# Mutating a minibinder against an ACT domain-containing protein

The target was an ACT domain-containing protein from Paracoccaceae, possibly a single domain of the full protein. Its binding site combined an exposed β-strand at the C-terminus with a neighbouring stretch of helix and loop.

Target sequence: MRDSCVTADESSAPIPISDIARSRADFPAARITFHLELVCQGLGGLAALCEVLDRAGLGLRALRVSEGGRVSCLLQDDPAADLTGLAVRLPQVAVLVSWQTQIAF

Starting design, a 74-residue minibinder: QEGSKRKSFTLDADSPDFREKAREIAEEIAEAYRRRDPPTLRINGTPEAEKREEIWALIREILKRVEEAKRRRQ

Here is the predicted structure of the unmutated complex.
């Protein structure tokens, strides 16, 4: 056992913040959305997830909740959205399984 | 045709044939734009910095050419 026994959310997928910022700058007319797959704990975890997404300023376009705390959501990007804050807060309430960036030209 | 679902292309950052797929998708995007049927590009994951730059360079080049062509059509 290592000296550090802290369980981290190392399995959480990273959020591609710099890629999204570049997309906003390079393609201002494009519609950018995100498809996330996550795992959260119970209804309380789902509520906390929703608060985190709302605080980031992302628009919710679709949300699907399945057994085992699996959550699939489609989010609308906003130029004012705080993705850096999202990257800090999201791992505290859910495991991010995957992130897909969608660019509609 | 109005109401038709936008055509979408998916690029997986972890795919072993990433570069070949990216080139094929870029050609399809350019053709779809020429037909005035703009597509959606879906990018799975967060590619390594090298692959990330390739994706952006390719997409930017295609859209730049399309934007220039639009301006010259006036």
């Amino acid at each position: 056992m290592r000296d550090s026994c802290v369980t981290a959310d190392e399995s959480s997928a990273p959020i591609p913040i710099s890629d999204i910022a570049r997309s906003r700058a390079d393609f201002p007319a494009a519609r950018i959305t995100f498809h996330l797959e996550l795992v959260c704990q119970g209804l309380g975890g789902l509520a906390a997830l929703c608060e985190v997404l709302d605080r980031a300023g992302l628009g919710l376009r679709a949300l699907r909740v399945s057994e085992g705390g699996r959550v699939s959501c489609l989010l609308q990007d906003d130029p004012a959205a705080d993705l850096t804050g999202l990257a800090v807060r999201l791992p505290q309430v859910a495991v991010l399984v995957s992130w897909q960036t969608q660019i509609a030209f | 045709q109005e109401g038709s679902k936008r055509k979408s292309f998916t690029l997986d950052a972890d795919s072993p044939d990433f570069r070949e797929k990216a080139r094929e998708i870029a050609e399809e995007i350019a053709e779809a734009y020429r037909r005035r049927d703009p597509p959606t590009l879906r990018i799975n994951g967060t590619p390594e910095a090298e692959k990330r730059e390739e994706i952006w360079a390719l997409i930017r080049e295609i859209l730049k050419r399309v934007e220039e062509a639009k301006r010259r059509r006036q």

All structures and binding outcomes described here came from computation, and none was measured in an experiment.

In the starting model, the binder's second strand and the loop after it, P39 to G45, paired through backbone hydrogen bonds with target W99 to F105. The binder's second helix presented R52, E53, W56, I59, R60 and L63 to the target surface around D19, R22, D26 and F27. Each trial mutated the best binder so far, the working design, and was judged against it.

## Trial 1: R42V

R42V, in the binder's second strand, ranked lower than the starting design. The arginine had rested against target Q100, whereas the valine variant could not be placed reliably. Valine generally suits strands, so the loss may reflect its shorter reach or lack of polar groups. The arginine was kept.

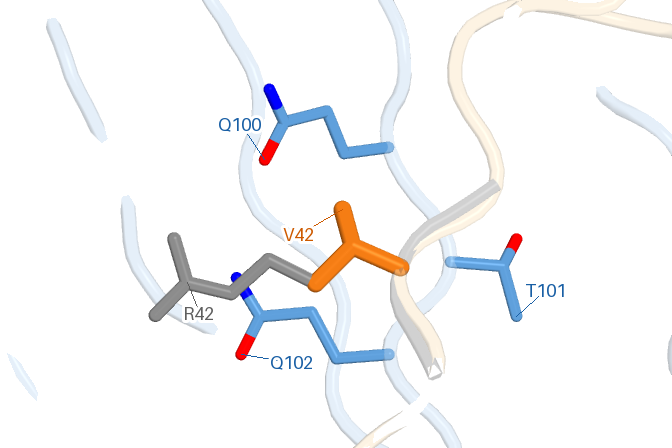
R42V beside target Q100, T101 and Q102, with the old side chain gray, the new one orange and target residues blue. Each close-up shows one of several predicted models, with close polar atoms joined by dashes; the text counts only contacts that most of the models share.

## Trial 2: P39V

With P39V, in the same strand, predicted affinity increased. The proline had made a backbone hydrogen bond with target F105, while the valine held no consistent contact. The binder shifted, losing the contact of L41 with target F105 and the salt bridge from R52 to target D19, but also moving R60 away from the like-charged target R22. That relief, or valine's better fit to strand geometry, may explain the gain. P39V entered the working design.

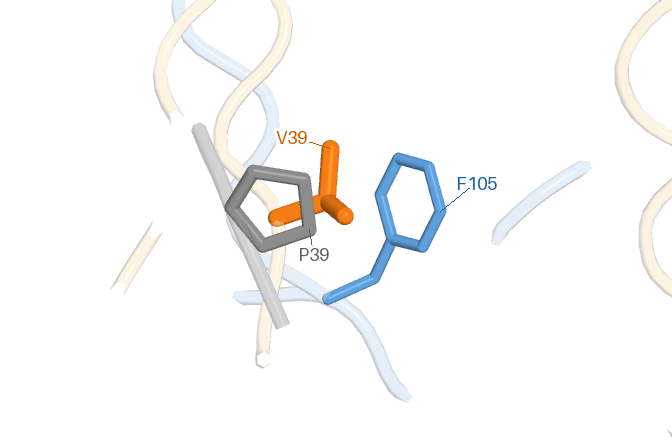
P39V shown with target F105.

## Trial 3: R60K

R60K, in the second helix, sent computed binding sharply down. The arginine had no persistent target partner in the working design, yet lysine left the binding arrangement uncertain. The contacts did not explain this, though retaining a positive charge was apparently not enough. The mutation was dropped.

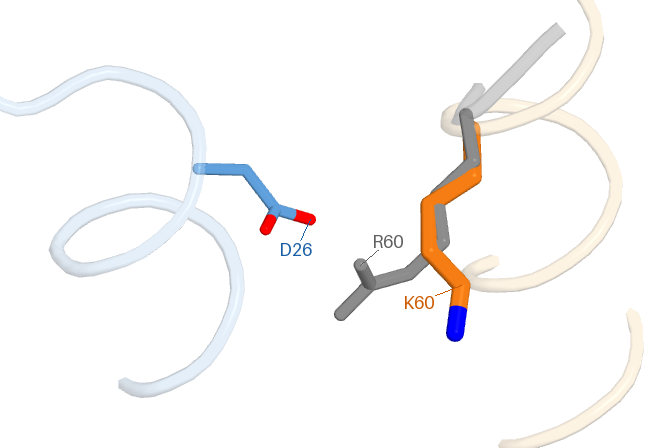
R60K near target D26, with the variant superimposed on the earlier design's pose.

## Trial 4: L63Y

L63Y, a turn further along that helix, left predicted affinity about the same. Where leucine had made no regular contact, tyrosine lay against target F27 and F105. The binder also moved, restoring the salt bridge from R52 to target D19 but returning R60 to the vicinity of target R22. Gains and repulsion may have cancelled, and leucine stayed.

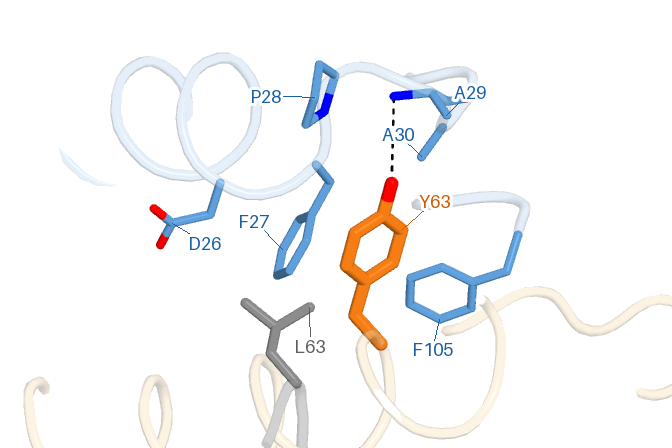
L63Y among target D26, F27, P28, A29, A30 and F105.

## Trial 5: R42M

The strand mutation R42M was inferior by the score and was discarded. R42 had no lasting contact in this working design, and methionine gave no trustworthy pose, so the contacts offered no explanation. Since both valine and the longer methionine fell short, arginine's charged, hydrogen-bonding tip may have mattered more than length alone.

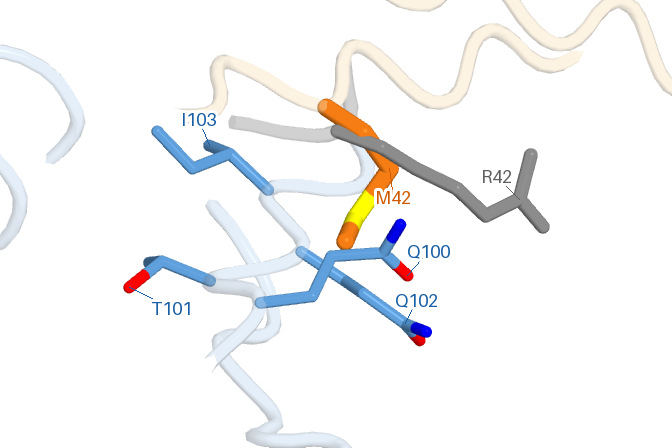
R42M beside target Q100 to I103, with the variant overlaid on the earlier design's pose.

## Trial 6: F18L and R60H

F18L in the first helix and R60H in the second together came out ahead in the prediction. Binder position 18 engaged the target neither before nor after. H60, however, formed a hydrogen bond with target D26, where arginine had lacked a stable partner. In the shifted pose, binder R52 regained its salt bridge with target D19, and V66 met target F105.

A compact, largely neutral histidine could plausibly satisfy target D26 without repelling nearby R22. Neither mutation was tested alone, so the credit could not be divided. Both were carried forward.

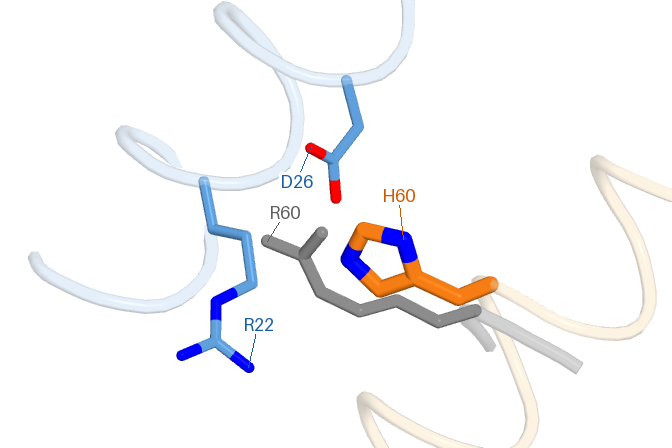
R60H with target R22 and D26.

## Trial 7: G45L

Predicted affinity decreased steeply with G45L, in the loop following the second strand. Glycine had made a backbone hydrogen bond with target W99, at one end of the strand pairing, and leucine yielded no dependable complex. The loop probably needed glycine's small size or its unusual backbone freedom. Glycine was retained.

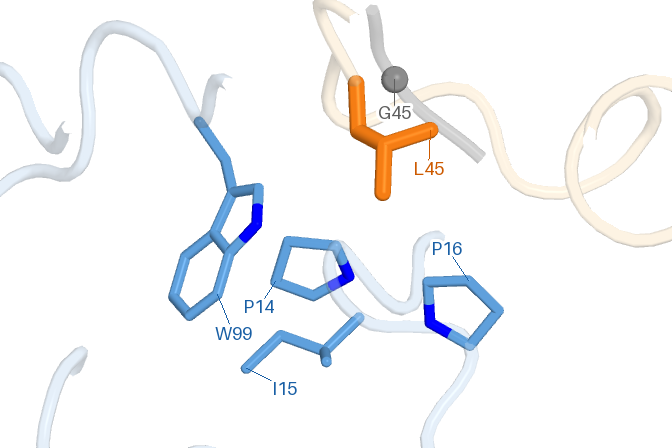
G45L near target P14, I15, P16 and W99.

## Trial 8: W56F

W56F, in the second helix, ranked far lower and was rejected. Tryptophan had hydrogen-bonded to target D19 and lain across D19, R22 and S23. Phenylalanine still touched D19 and R22, but lost S23 and had no ring NH to donate. As the pose shifted, binder I59 left target F27, while N44 and H60 settled against target Q100 and R22, respectively. Either the smaller ring or the missing hydrogen bond could have been responsible.

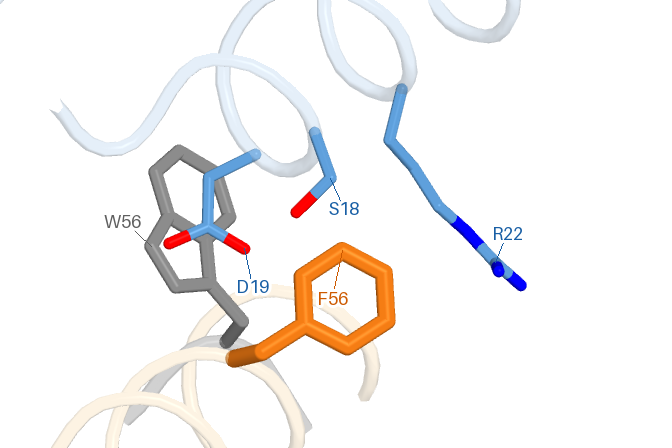
W56F with target S18, D19 and R22, the old binder superimposed on the new pose.

## Trial 9: L63F

Computed binding was essentially unchanged by L63F. In this working design, the leucine on the second helix already touched target D26 and F27, and phenylalanine did the same. An aromatic ring seemed to add little to what leucine supplied, and the working design stood.

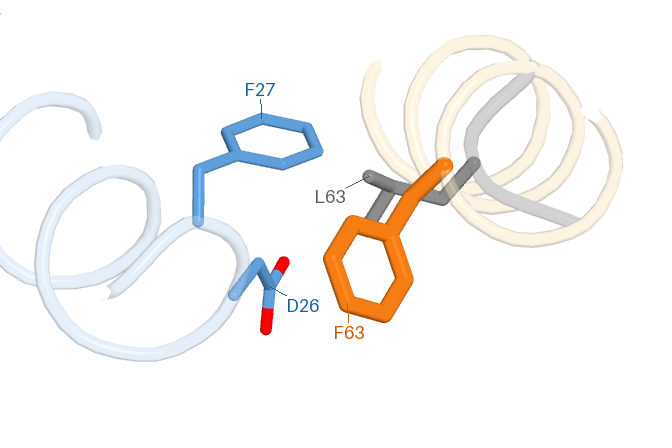
L63F next to target D26 and F27.

## Trial 10: I59A

I59A, in the second helix, was superior by the score. Isoleucine had leaned on target F27, while alanine made no sustained contact. Elsewhere, binder W56 gained contact with target T101, although T46 lost target P16 and R52 lost its salt bridge to target D19. Removing bulk may have let the tryptophan settle nearer the target strand. I59A joined the working design.

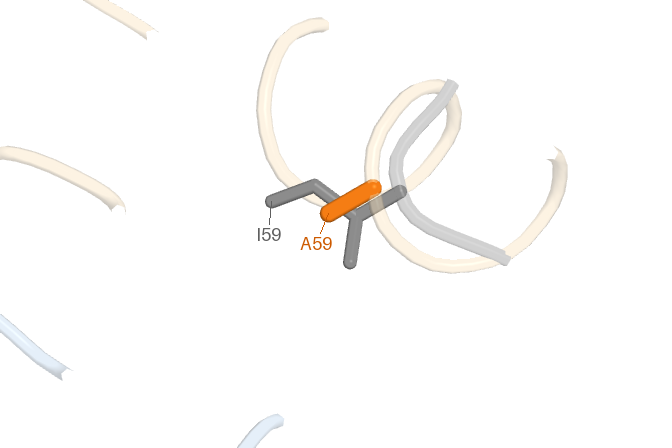
I59A with the old binder overlaid on the new pose and no target residue near enough to draw.

## Trial 11: W56F

Made in the design now carrying A59, W56F came out far behind in the prediction. Both rings contacted target P16, D19 and T101, so the identity of the partners did not explain the drop. Tryptophan had no hydrogen bond to lose here, which suggested that its broader surface was what counted. It stayed in place.

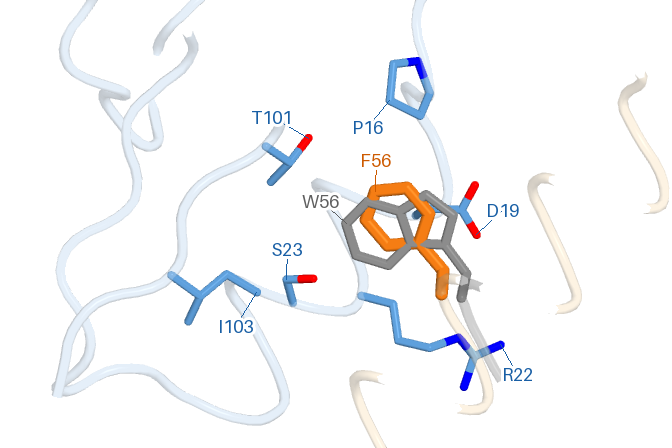
W56F surrounded by target P16, D19, R22, S23, T101 and I103.

## Trial 12: R42V and H60K

Combining R42V in the strand with H60K in the helix made computed binding go down heavily. By now R42 hydrogen-bonded to target Q100 and stretched along Q100 and Q102, while H60 touched target R22 and hydrogen-bonded to D26. The double mutant had no well-defined placement and was dropped. Both new residues had been unfavourable in earlier designs, so both may have contributed.

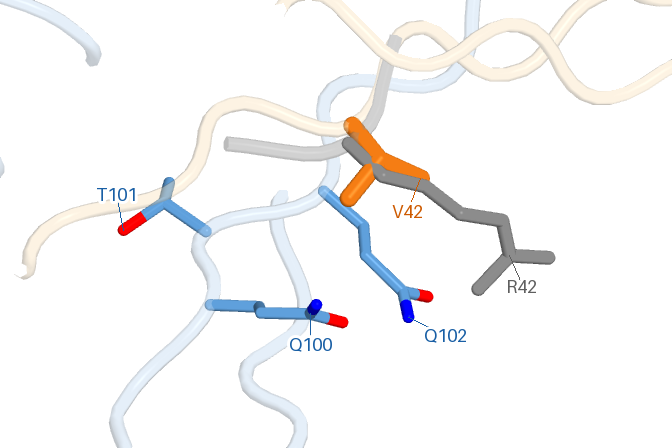
R42V alongside target Q100, T101 and Q102.

## Trial 13: W56R

W56R was far inferior by the score and was set aside. Tryptophan's seat on target P16, D19 and T101 gave way to an uncertain complex. Arginine might in principle pair with target D19, but a flexible, charged chain was probably a poor substitute for a broad, rigid ring.

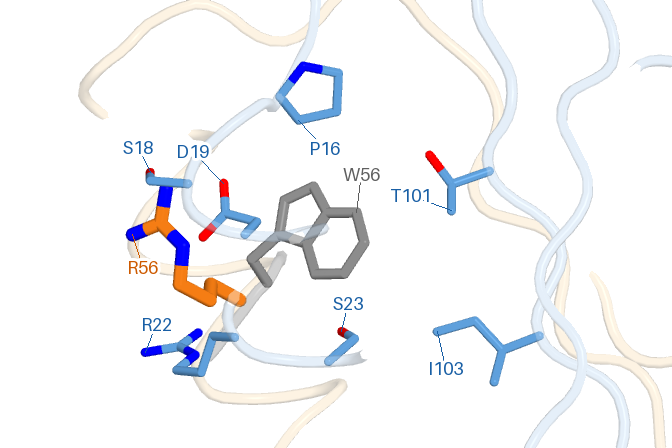
W56R near target P16, D19, R22, T101 and I103, with the variant placed on the earlier design's pose.

## Trial 14: W56F and L63Y

The second-helix pair W56F and L63Y ranked lower than the working design. F56 touched target D19 and R22, giving up tryptophan's contacts with P16 and T101. L63 had met target F27, I103 and F105; tyrosine covered D26, F27, P28 and F105 and hydrogen-bonded to the backbone of target A29.

Binder R52 also recovered its salt bridge with target D19, A59 reached target F27, and H60 bonded to the backbone of target D26, while I29 lost target F105. The penalty was smaller than for W56F alone, suggesting partial compensation by tyrosine. Neither mutation was kept.

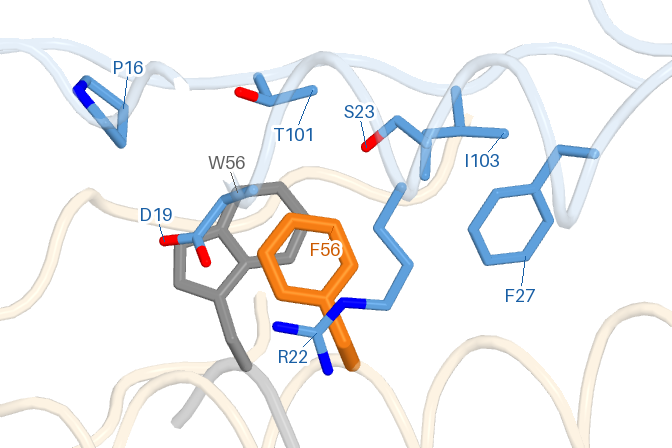
W56F with target P16, D19, R22, F27, T101 and I103.

## Trial 15: T10Q

T10Q, in the binder's first strand, came out about level in the prediction. Threonine had only grazed target Q100, and the longer glutamine formed a hydrogen bond with it. Such a bond may gain little when it replaces bonds to water. The working design kept threonine.

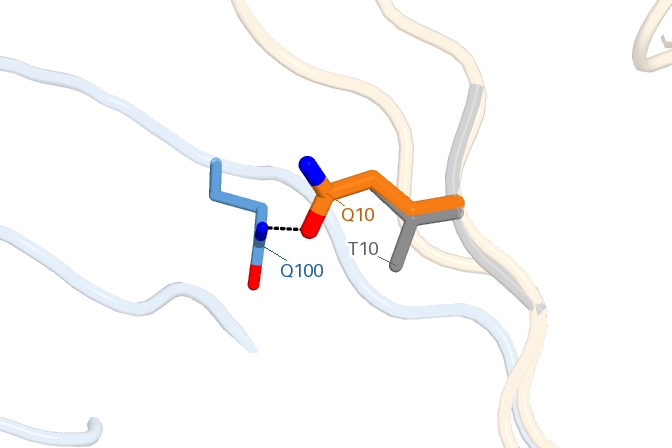
T10Q beside target Q100.

## Trial 16: W56N

With W56N, predicted affinity decreased greatly. No reliable pose emerged once the ring against target P16, D19 and T101 was gone. Asparagine can donate a hydrogen bond, as tryptophan can, but presumably filled too little of the space. The mutation was not adopted.

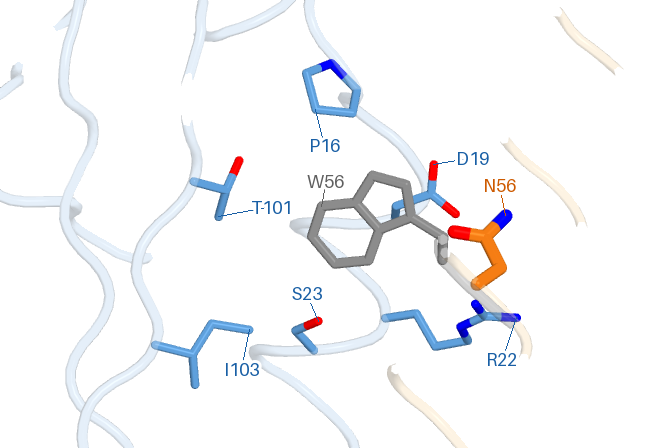
W56N among target P16, D19, R22, S23, T101 and I103, with the variant superimposed on the earlier design's pose.

## Trial 17: T40G

T40G, in the second strand, ranked much lower and was discarded. Threonine had merely brushed target Q102, I103 and A104, and glycine still skimmed I103 and A104. Binder Y33 gained contact with target F105, but R42 lost its hydrogen bond to target Q100. The β-branched threonine probably steadied the pairing strand, which flexible glycine would loosen.

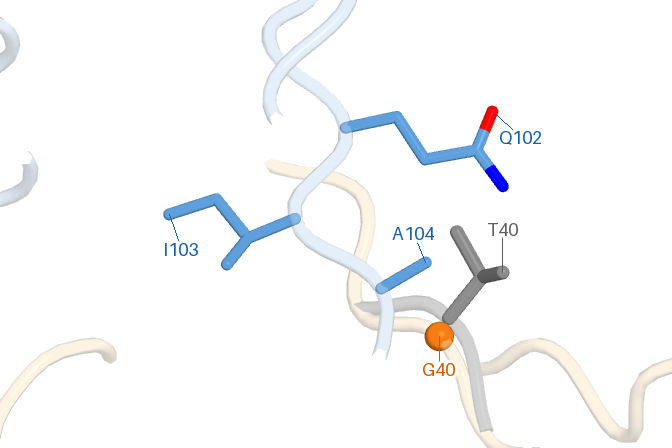
T40G opposite target Q102, I103 and A104.

## Trial 18: W56V

Computed binding went far down with W56V. Tryptophan had spanned target P16, D19 and T101, whereas the valine variant could not be positioned with confidence. Hydrophobicity alone seemed insufficient, and valine is also less suited to a helix. Tryptophan was retained.

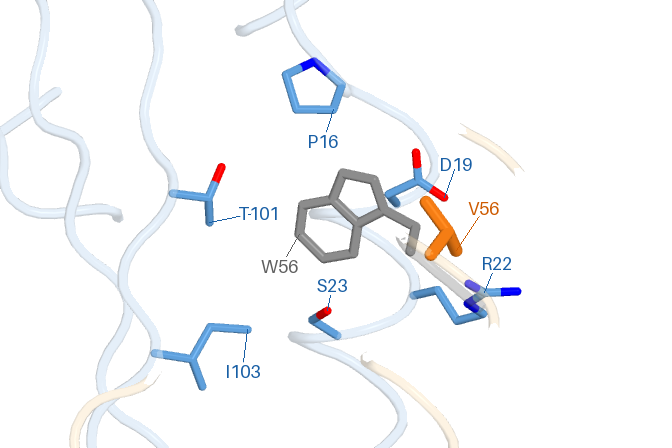
W56V near target P16, D19, R22, S23, T101 and I103, with the variant overlaid on the earlier design's pose.

## The design with F18L, P39V, I59A and R60H

The best design was the one from trial 10. It ranked far higher than the start, and its interface was predicted with confidence.

Final sequence: QEGSKRKSFTLDADSPDLREKAREIAEEIAEAYRRRDPVTLRINGTPEAEKREEIWALAHEILKRVEEAKRRRQ

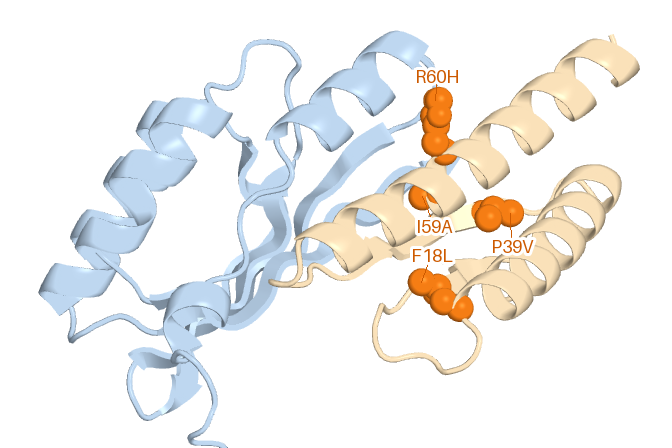
The whole final complex, with the target pale blue, the binder pale orange and side chains that differ from the start as orange spheres.

## What this target wanted from a binder

The predictions favoured a well-formed strand along the target's exposed edge, with binder V39, L41, I43 and G45 bonding through their backbones to target F105, I103, T101 and W99, respectively. They preferred β-branched residues at binder positions 39 and 40, glycine at 45, and arginine at 42 to reach target Q100 and Q102.

On the binder's helix, the clearest preference was for tryptophan at 56, against target P16, D19 and T101. Histidine at 60, adopted together with L18, suited target D26, and alanine was preferred to isoleucine at 59. Leucine at 63 sufficed for the hydrophobic patch of target F27, I103 and F105, where aromatic replacements were tolerated without a clear gain.

The predictions argued against replacing binder W56, even with phenylalanine, and against lysine at 60, valine or methionine at 42, glycine at 40 and leucine at 45. Extra contacts alone did not reliably raise predicted affinity. Preserving the paired strand and the tryptophan's fit appeared to matter more.